# Tuning a nanobody against a sorbitol dehydrogenase

The target is a membrane-bound, FAD-containing D-sorbitol dehydrogenase from Betaproteobacteria, possibly just one domain of it.

Target sequence: MIVSRRQFIRTGVAGSLLLAFSGWLNAAGERRLSSDERAMLAAIAAALLDGALPPAGDERSRLVALTVDGIARTIAGLSVASQREIGELFGLLVLAPGRMVLAGVGKPWREAGVGDVSAFLESWRTSRLALLQGAYAALHDLTFGAWYARPDTWEAIAYPGPPRGYF

The site is mostly helical, centred on target residues Y136 to Y148 and continuing past W154 and I157 into a proline-rich loop. The binder is a nanobody, numbered sequentially along its chain.

Starting nanobody: QVQLVESGGGLVQPGGSLRLSCAASGFTLRDAHNYWVRQAPGKGPEWLSHMTGYLGLTKYTDSVKGRFTISRDNAKNTLYLQMNSLKPDDTAVYYCVAIDYGGRPLTYWGQGTQVTVSS

Backbone model:
């Protein structure tokens, strides 16, 4: 059954593509990221935010880690159903077969460069499969929601600003 | 062709309320990040609120938290900002902004609508 990307999270992907990651669901009333999930999200966040992040170095690494922390907090506030669906997506991507076959990322997430991760993200964004487009939109929402929850990131959003004459 | 058109601004007394609307055309608001931004006279732009397109996650700057509410009607492809307990410091031009999900995202701005809070 084809599902729209707007309905990806609600309809779930467990019956089609994902295996539940038990570590994702193991805390009673608490959700937390495994180290493999954190590495994956750090790679994705670095690629999505590449234009907004400072050059390679300690500050870039710190901002990426803060963004991943924000993603974890955002997920913890979602409905149980949404948390399960997101956990299934993360479980698929952290396992080597899912990373290599579905994402097309050959290196482990901790070693994956911005170029390879950006190519993965673009392949899902432009995919003919609504499920993959929805998964991309969810990753993007989580990353940018966490990033723009911090007021010091808002100067980058204003660039280039509105068309001439707005300010 | 992408277009964002704000409406609902005007003159209101302190303590009053306004609801701003932003009608989008040429794209679907659920396919972009949606924002409200304001610029007061003599000040830089202030990003007030964010709603993500797909999941509908919302965030607010501290100065408007609890007083302003971002919402969206997907059937009408329209973004809203409900502004309650308005203060003279809320006087500004209010802009609707969208950032698409592209690999090199484009930022689209509306024309702005004036809100004036004065007794």
């Amino acid at each position: 059954m084809i599902v729209s990307r707007r309905q990806f999270i609600r309809t779930g992907v467990a019956g089609s593509l994902l295996l539940a990651f038990s570590g994702w669901l193991n805390a009673a009333g608490e959700r937390r990221l495994s180290s493999d999930e954190r590495a994956m999200l750090a790679a994705i966040a670095a690629a999505l935010l590449d234009g907004a992040l400072p050059p390679a170095g300690d500050e870039r690494s710190r901002l990426v880690a803060l963004t991943v922390d924000g993603i974890a907090r955002t997920i913890a506030g979602l409905s149980v159903a949404s948390q399960r669906e997101i956990g299934e997506l993360f479980g698929l991507l952290v396992l080597a077969p899912g990373r290599m076959v579905l994402a097309g990322v050959g290196k482990p997430w901790r070693e994956a460069g911005v170029g390879d991760v950006s190519a993965f993200l673009e392949s899902w964004r432009t995919s003919r499969l609504a499920l993959l487009q929805g998964a991309y939109a969810a990753l993007h929402d989580l990353t940018f929601g966490a990033w723009y929850a911090r007021p010091d990131t808002w100067e980058a959003i204003a660039y280039p600003g509105p068309p001439r004459g707005y300010f | 062709q992408v277009q964002l058109v704000e409406s609902g601004g005007g003159l209101v007394q302190p303590g009053g309320s306004l609801r701003l609307s932003c009608a989008a055309s040429g794209f679907t608001l659920r396919d972009a990040h949606n924002y409200w931004v304001r610029q007061a006279p003599g000040k830089g732009p202030e990003w007030l609120s964010h709603m993500t397109g797909y999941l509908g996650l919302t965030k607010y700057t501290d100065s408007v938290k609890g007083r302003f509410t971002i919402s969206r009607d997907n059937a009408k492809n329209t973004l809203y900002l409900q502004m309650n307990s308005l203060k003279p410091d809320d006087t500004a031009v209010y802009y609707c902004v969208a950032i698409d999900y592209g690999g090199r995202p484009l930022t689209y701005w509306g024309q702005g609508t004036q809100v004036t809070v004065s007794s």

All structures and effects described here come from computation, not experiment.

## 1. T52->Y

Binder T52, in CDR2, lies against target D141 and hydrogen-bonds to it. With tyrosine there, predicted binding is reduced. No reliable pose emerges, perhaps because the ring cannot fit where a short hydroxyl side chain meets the carboxylate. The starting sequence remains the working design.

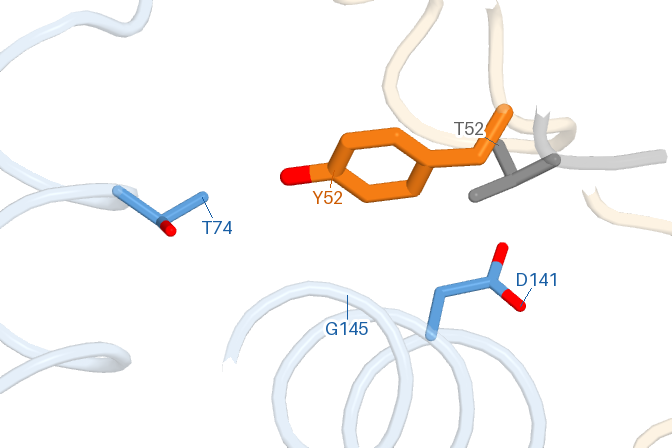
T52->Y near target T74, D141 and G145, with the old side chain gray, the new one orange and target residues blue. These views use one predicted model apiece and draw its polar contacts as dashes; the text follows the consensus of the predictions, so the two can differ.

## 2. H33->F/Y35->G

In CDR1, H33 hydrogen-bonds to target H140 and touches F144, while Y35 rests on target I157. Predicted binding is essentially unchanged, so neither mutation is kept. The nanobody shifts, F33 meets target F144 and Y148, and G35 has no lasting contact. New aromatic packing may offset the lost interactions.

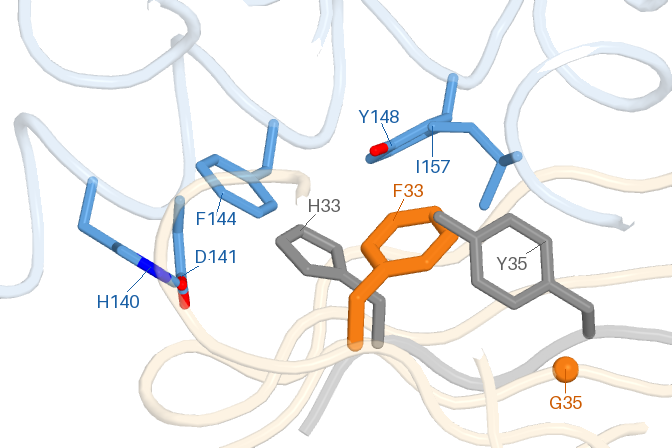
H33->F/Y35->G with target H140, F144, Y148 and I157.

## 3. L57->I

CDR2 residue L57 sits against target T74. The modelled interface improves, and this becomes the working design. Isoleucine reaches target L78 as well as T74, and binder K59 gains a hydrogen bond to T74. Branching closer to the backbone seems to suit this patch.

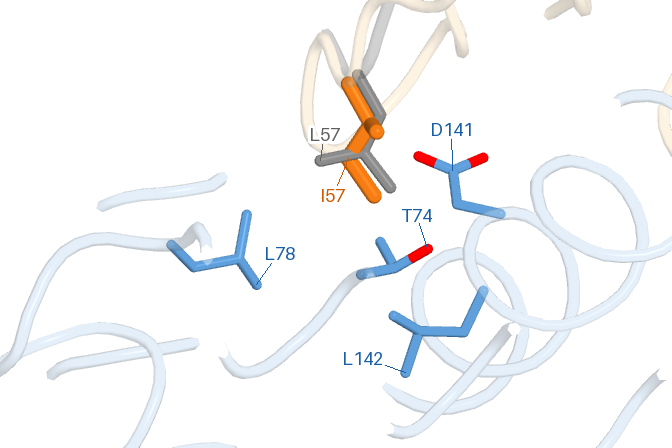
L57->I with target T74, L78, D141 and L142.

## 4. H50->M/G53->Q/Y101->N

In CDR2, H50 grazes target F144, G145 and Y148, and G53 grazes target R5 and D141. Y101, in CDR3, leans on target H140 and hydrogen-bonds to D141 and, through its backbone, Y136.

Predicted affinity holds about level, and the mutant is set aside. In a shifted pose, M50 meets target G145, Q53 only brushes the surface and N101 disengages. Binder Y54 picks up target Y136, H140 and D141, possibly compensating.

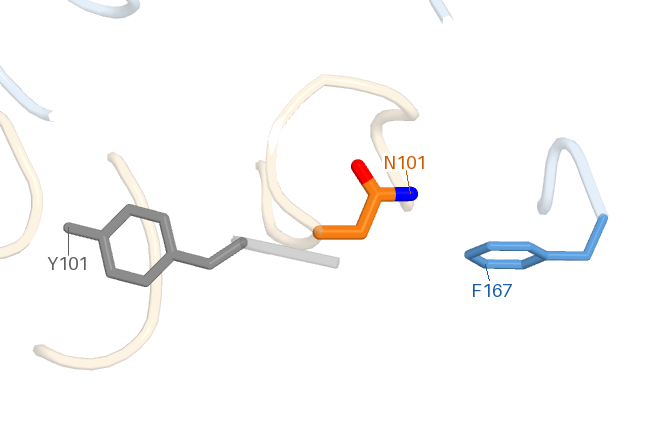
Y101->N with target F167, the old binder laid onto the new pose.

## 5. G53->P/G56->R/I99->W

Both CDR2 glycines make glancing contact with target R5 and D141, and I99 in CDR3 touches target I157. The result is a predicted gain, and all three mutations enter the working design.

The pose shifts, with W99 spanning target F144, Y148 and I157. P53 settles against target D141, which R56 only skims. A broad indole filling a hydrophobic patch is an attractive explanation, though this mutant cannot separate the contributions.

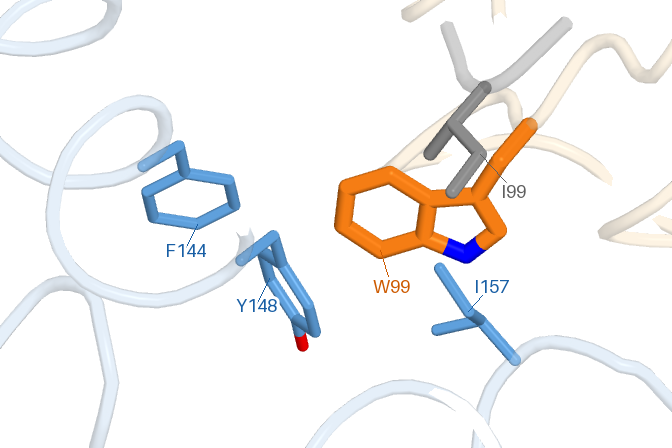
I99->W with target F144, Y148 and I157.

## 6. P53->S/Y54->Q/I57->Q

All three CDR2 residues contact target D141. Y54 also covers target A137 and H140, and I57 reaches target T74 and L142. Predicted affinity falls sharply, and the mutant is dropped. It cannot be placed with confidence. Making so much of the loop polar probably removes packing it needs, but no single mutation can be blamed.

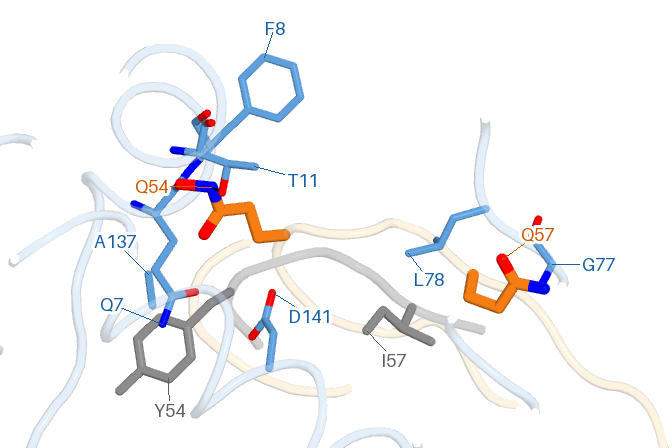
Y54->Q/I57->Q with target residues including L78, A137 and D141.

## 7. W99->E

Binder W99 lies across target F144, Y148 and I157. Glutamate brings a large predicted loss, so tryptophan stays. The model finds no convincing pose, as might be expected when a charge replaces a ring against a hydrophobic surface.

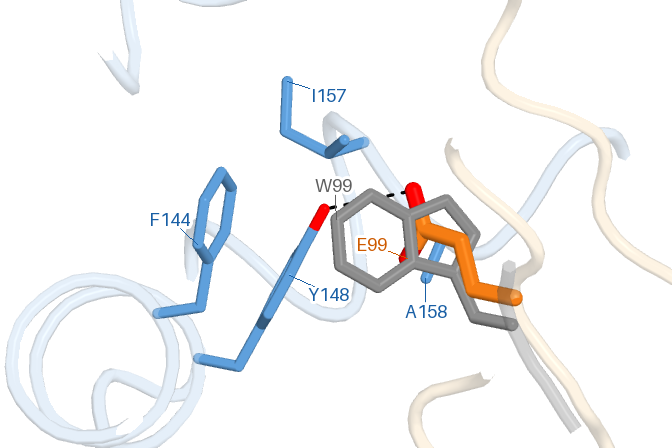
W99->E with target F144, Y148, I157 and A158.

## 8. P53->G/Y101->F

Binder P53 presses on target D141, and binder Y101 on target H140 and F144. The modelled interface deteriorates badly, and both mutations are discarded. G53 hardly reaches D141, F101 trades F144 for target Y136, and binder Y54 leaves H140. A looser CDR2, the missing hydroxyl or both could be responsible.

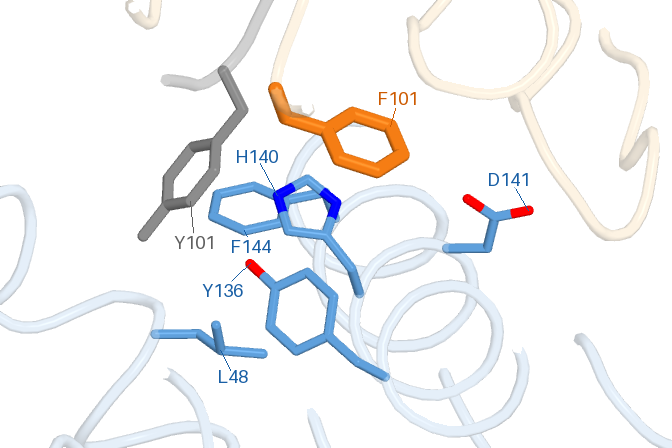
Y101->F with target Y136, H140, D141 and F144.

## 9. D31->S

D31, in CDR1, has no persistent contact with the target. Predicted binding is reduced with serine, and aspartate is retained. S31 makes no steady contact either, so the contacts leave this loss unexplained.

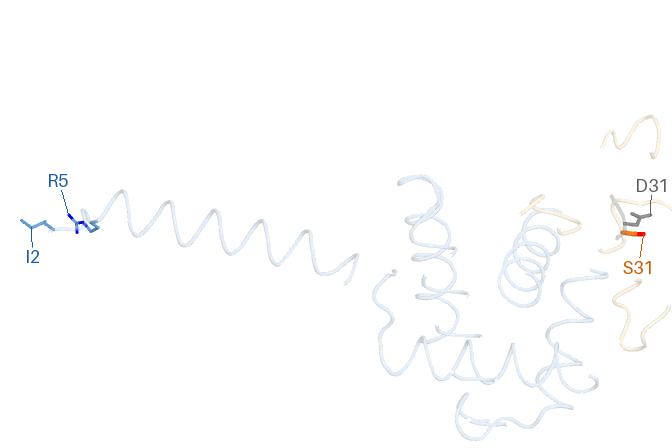
D31->S near target I2 and R5.

## 10. Y54->I/L55->I

In CDR2, Y54 covers target A137, H140 and D141, while L55 touches target I9, A138 and D141. Both hydrogen-bond to D141 through their backbones. A large predicted loss follows, leaving the working design as it was.

The backbone bonds survive, but the isoleucines reach only A137 and D141, and binder H33 loses its bond to H140. The backbone bonds apparently need the wider side-chain packing around them.

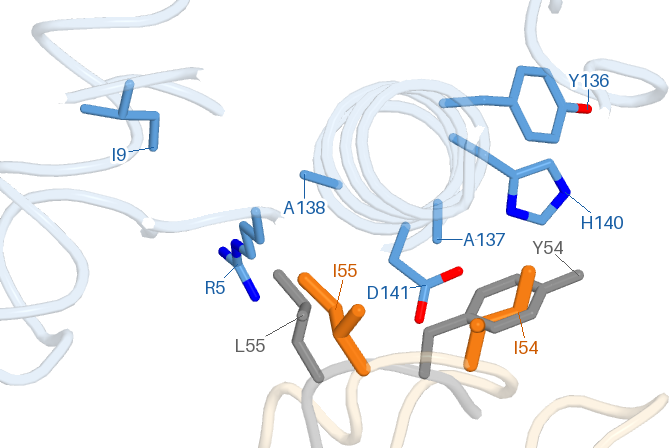
Y54->I/L55->I with target I9, A137, A138, H140 and D141.

## 11. P53->Q/R56->N

In CDR2, P53 sits on target D141 and R56 scarcely touches it. Predicted affinity rises, and both mutations join the working design. Neither new side chain makes more than light contact. Instead, binder Y54 gains target Y136, L55 gains target A137 and K59 packs against target T74, suggesting that the pair helps by repositioning its neighbours.

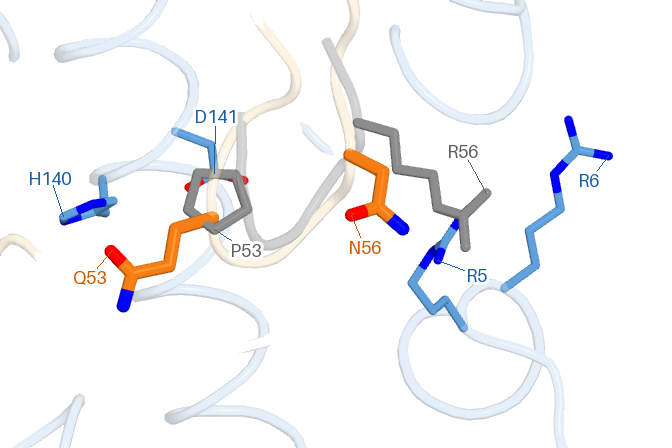
P53->Q/R56->N with target R5, R6, H140 and D141.

## 12. H50->M

Binder H50 only brushes target F144, G145 and Y148. Predicted binding is greatly reduced, so histidine remains. M50 also makes little contact, but binder H33 loses its bond to target H140, and framework W47 comes off target I157 and A158. Histidine may support these residues in this design, although methionine was tolerated alongside the other changes in mutant 4.

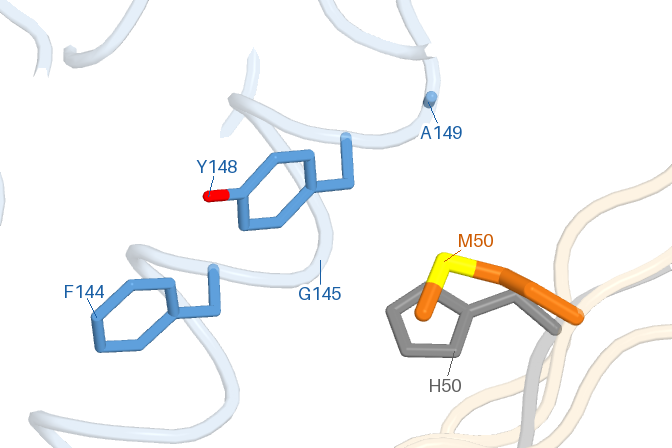
H50->M with target F144, G145, Y148 and A149.

## 13. D31->S

This mutation returns in the updated working design, where binder D31 still has no steady target partner. Again the modelled interface deteriorates, and serine is not kept. S31 stays unengaged, while binder W47 loses target I157 and A158, and binder L106 loses target Y159. An indirect effect of charge or loop shape is possible, but the contacts do not show a cause.

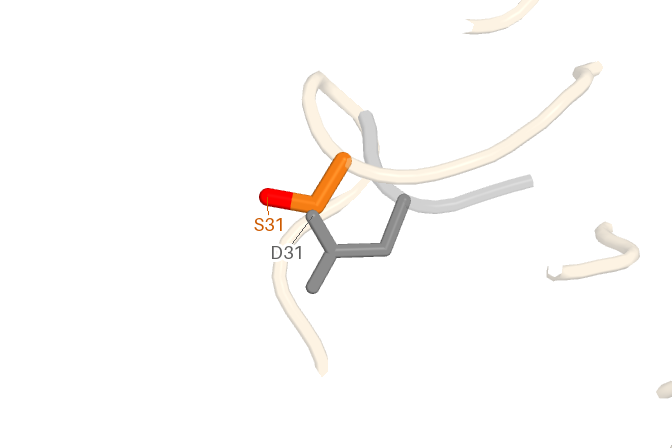
D31->S, with no target residue close enough to be drawn.

## 14. H33->I

CDR1 residue H33 hydrogen-bonds to target H140. With isoleucine, predicted affinity falls steeply and the mutant is rejected. No dependable pose is found. Isoleucine offers neither a hydrogen bond nor a flat ring, and since phenylalanine was tolerated in mutant 2, the ring may matter too.

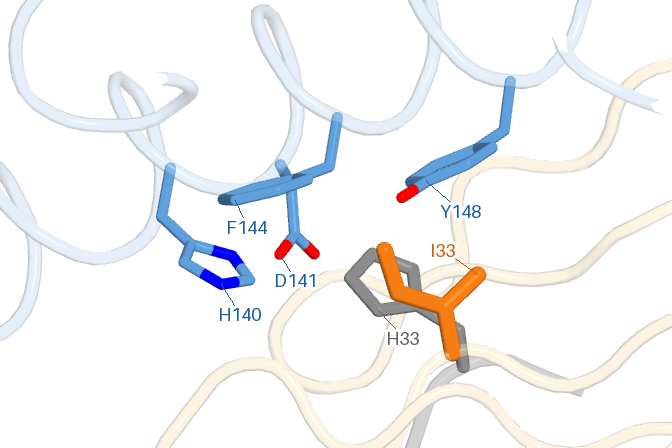
H33->I with target H140, D141, F144 and Y148.

## 15. W99->I

This restores the original CDR3 residue in place of the tryptophan covering target F144, Y148 and I157. The predicted loss is large, and W99 is kept. The complex no longer settles into a credible pose. Isoleucine served in the starting design, so the remodelled interface seems to have come to depend on the larger ring.

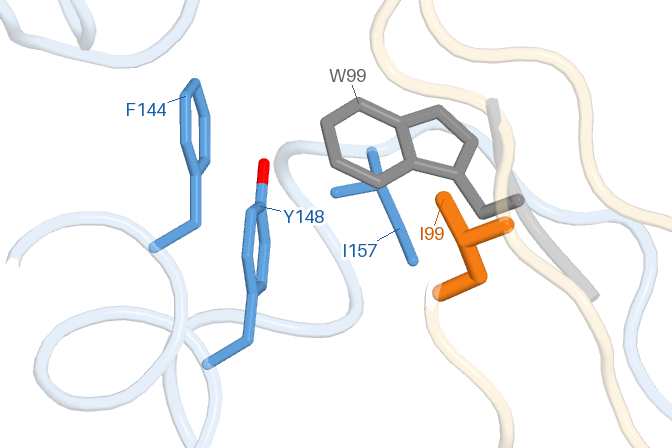
W99->I with target F144, Y148 and I157.

## What the target wants

The best design is mutant 11, which differs from the start by G53->Q/G56->N/L57->I/I99->W. Its predicted binding is greatly improved, though the modelled interface is only moderately confident.

Final nanobody: QVQLVESGGGLVQPGGSLRLSCAASGFTLRDAHNYWVRQAPGKGPEWLSHMTQYLNITKYTDSVKGRFTISRDNAKNTLYLQMNSLKPDDTAVYYCVAWDYGGRPLTYWGQGTQVTVSS

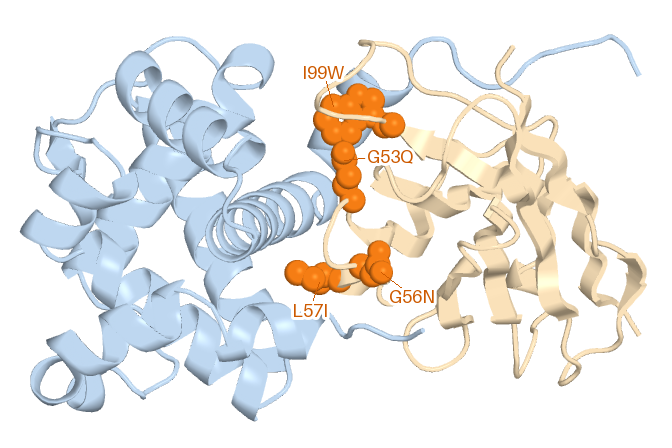
The final complex, with the target pale blue, the binder pale orange and side chains that differ from the start as orange spheres.

The predictions favor a CDR2 that grips target D141 through the small hydroxyl side chain of T52 and the backbones of Y54 and L55, with their side chains covering the adjacent helix. Isoleucine suits binder position 57 beside target T74, and glutamine and asparagine work as a pair at 53 and 56.

They also favor tryptophan at binder position 99 over target F144, Y148 and I157, with binder H33 and Y101 at target H140. Binder W47 and W109 extend the contact around target A158, though neither was varied.

The models argue against bulk at binder position 52, a charged or smaller residue at 99, isoleucine at 33, and stripping CDR2 of its hydrophobic packing. Binder D31 and H50 are best left in place, despite touching the target little or not at all.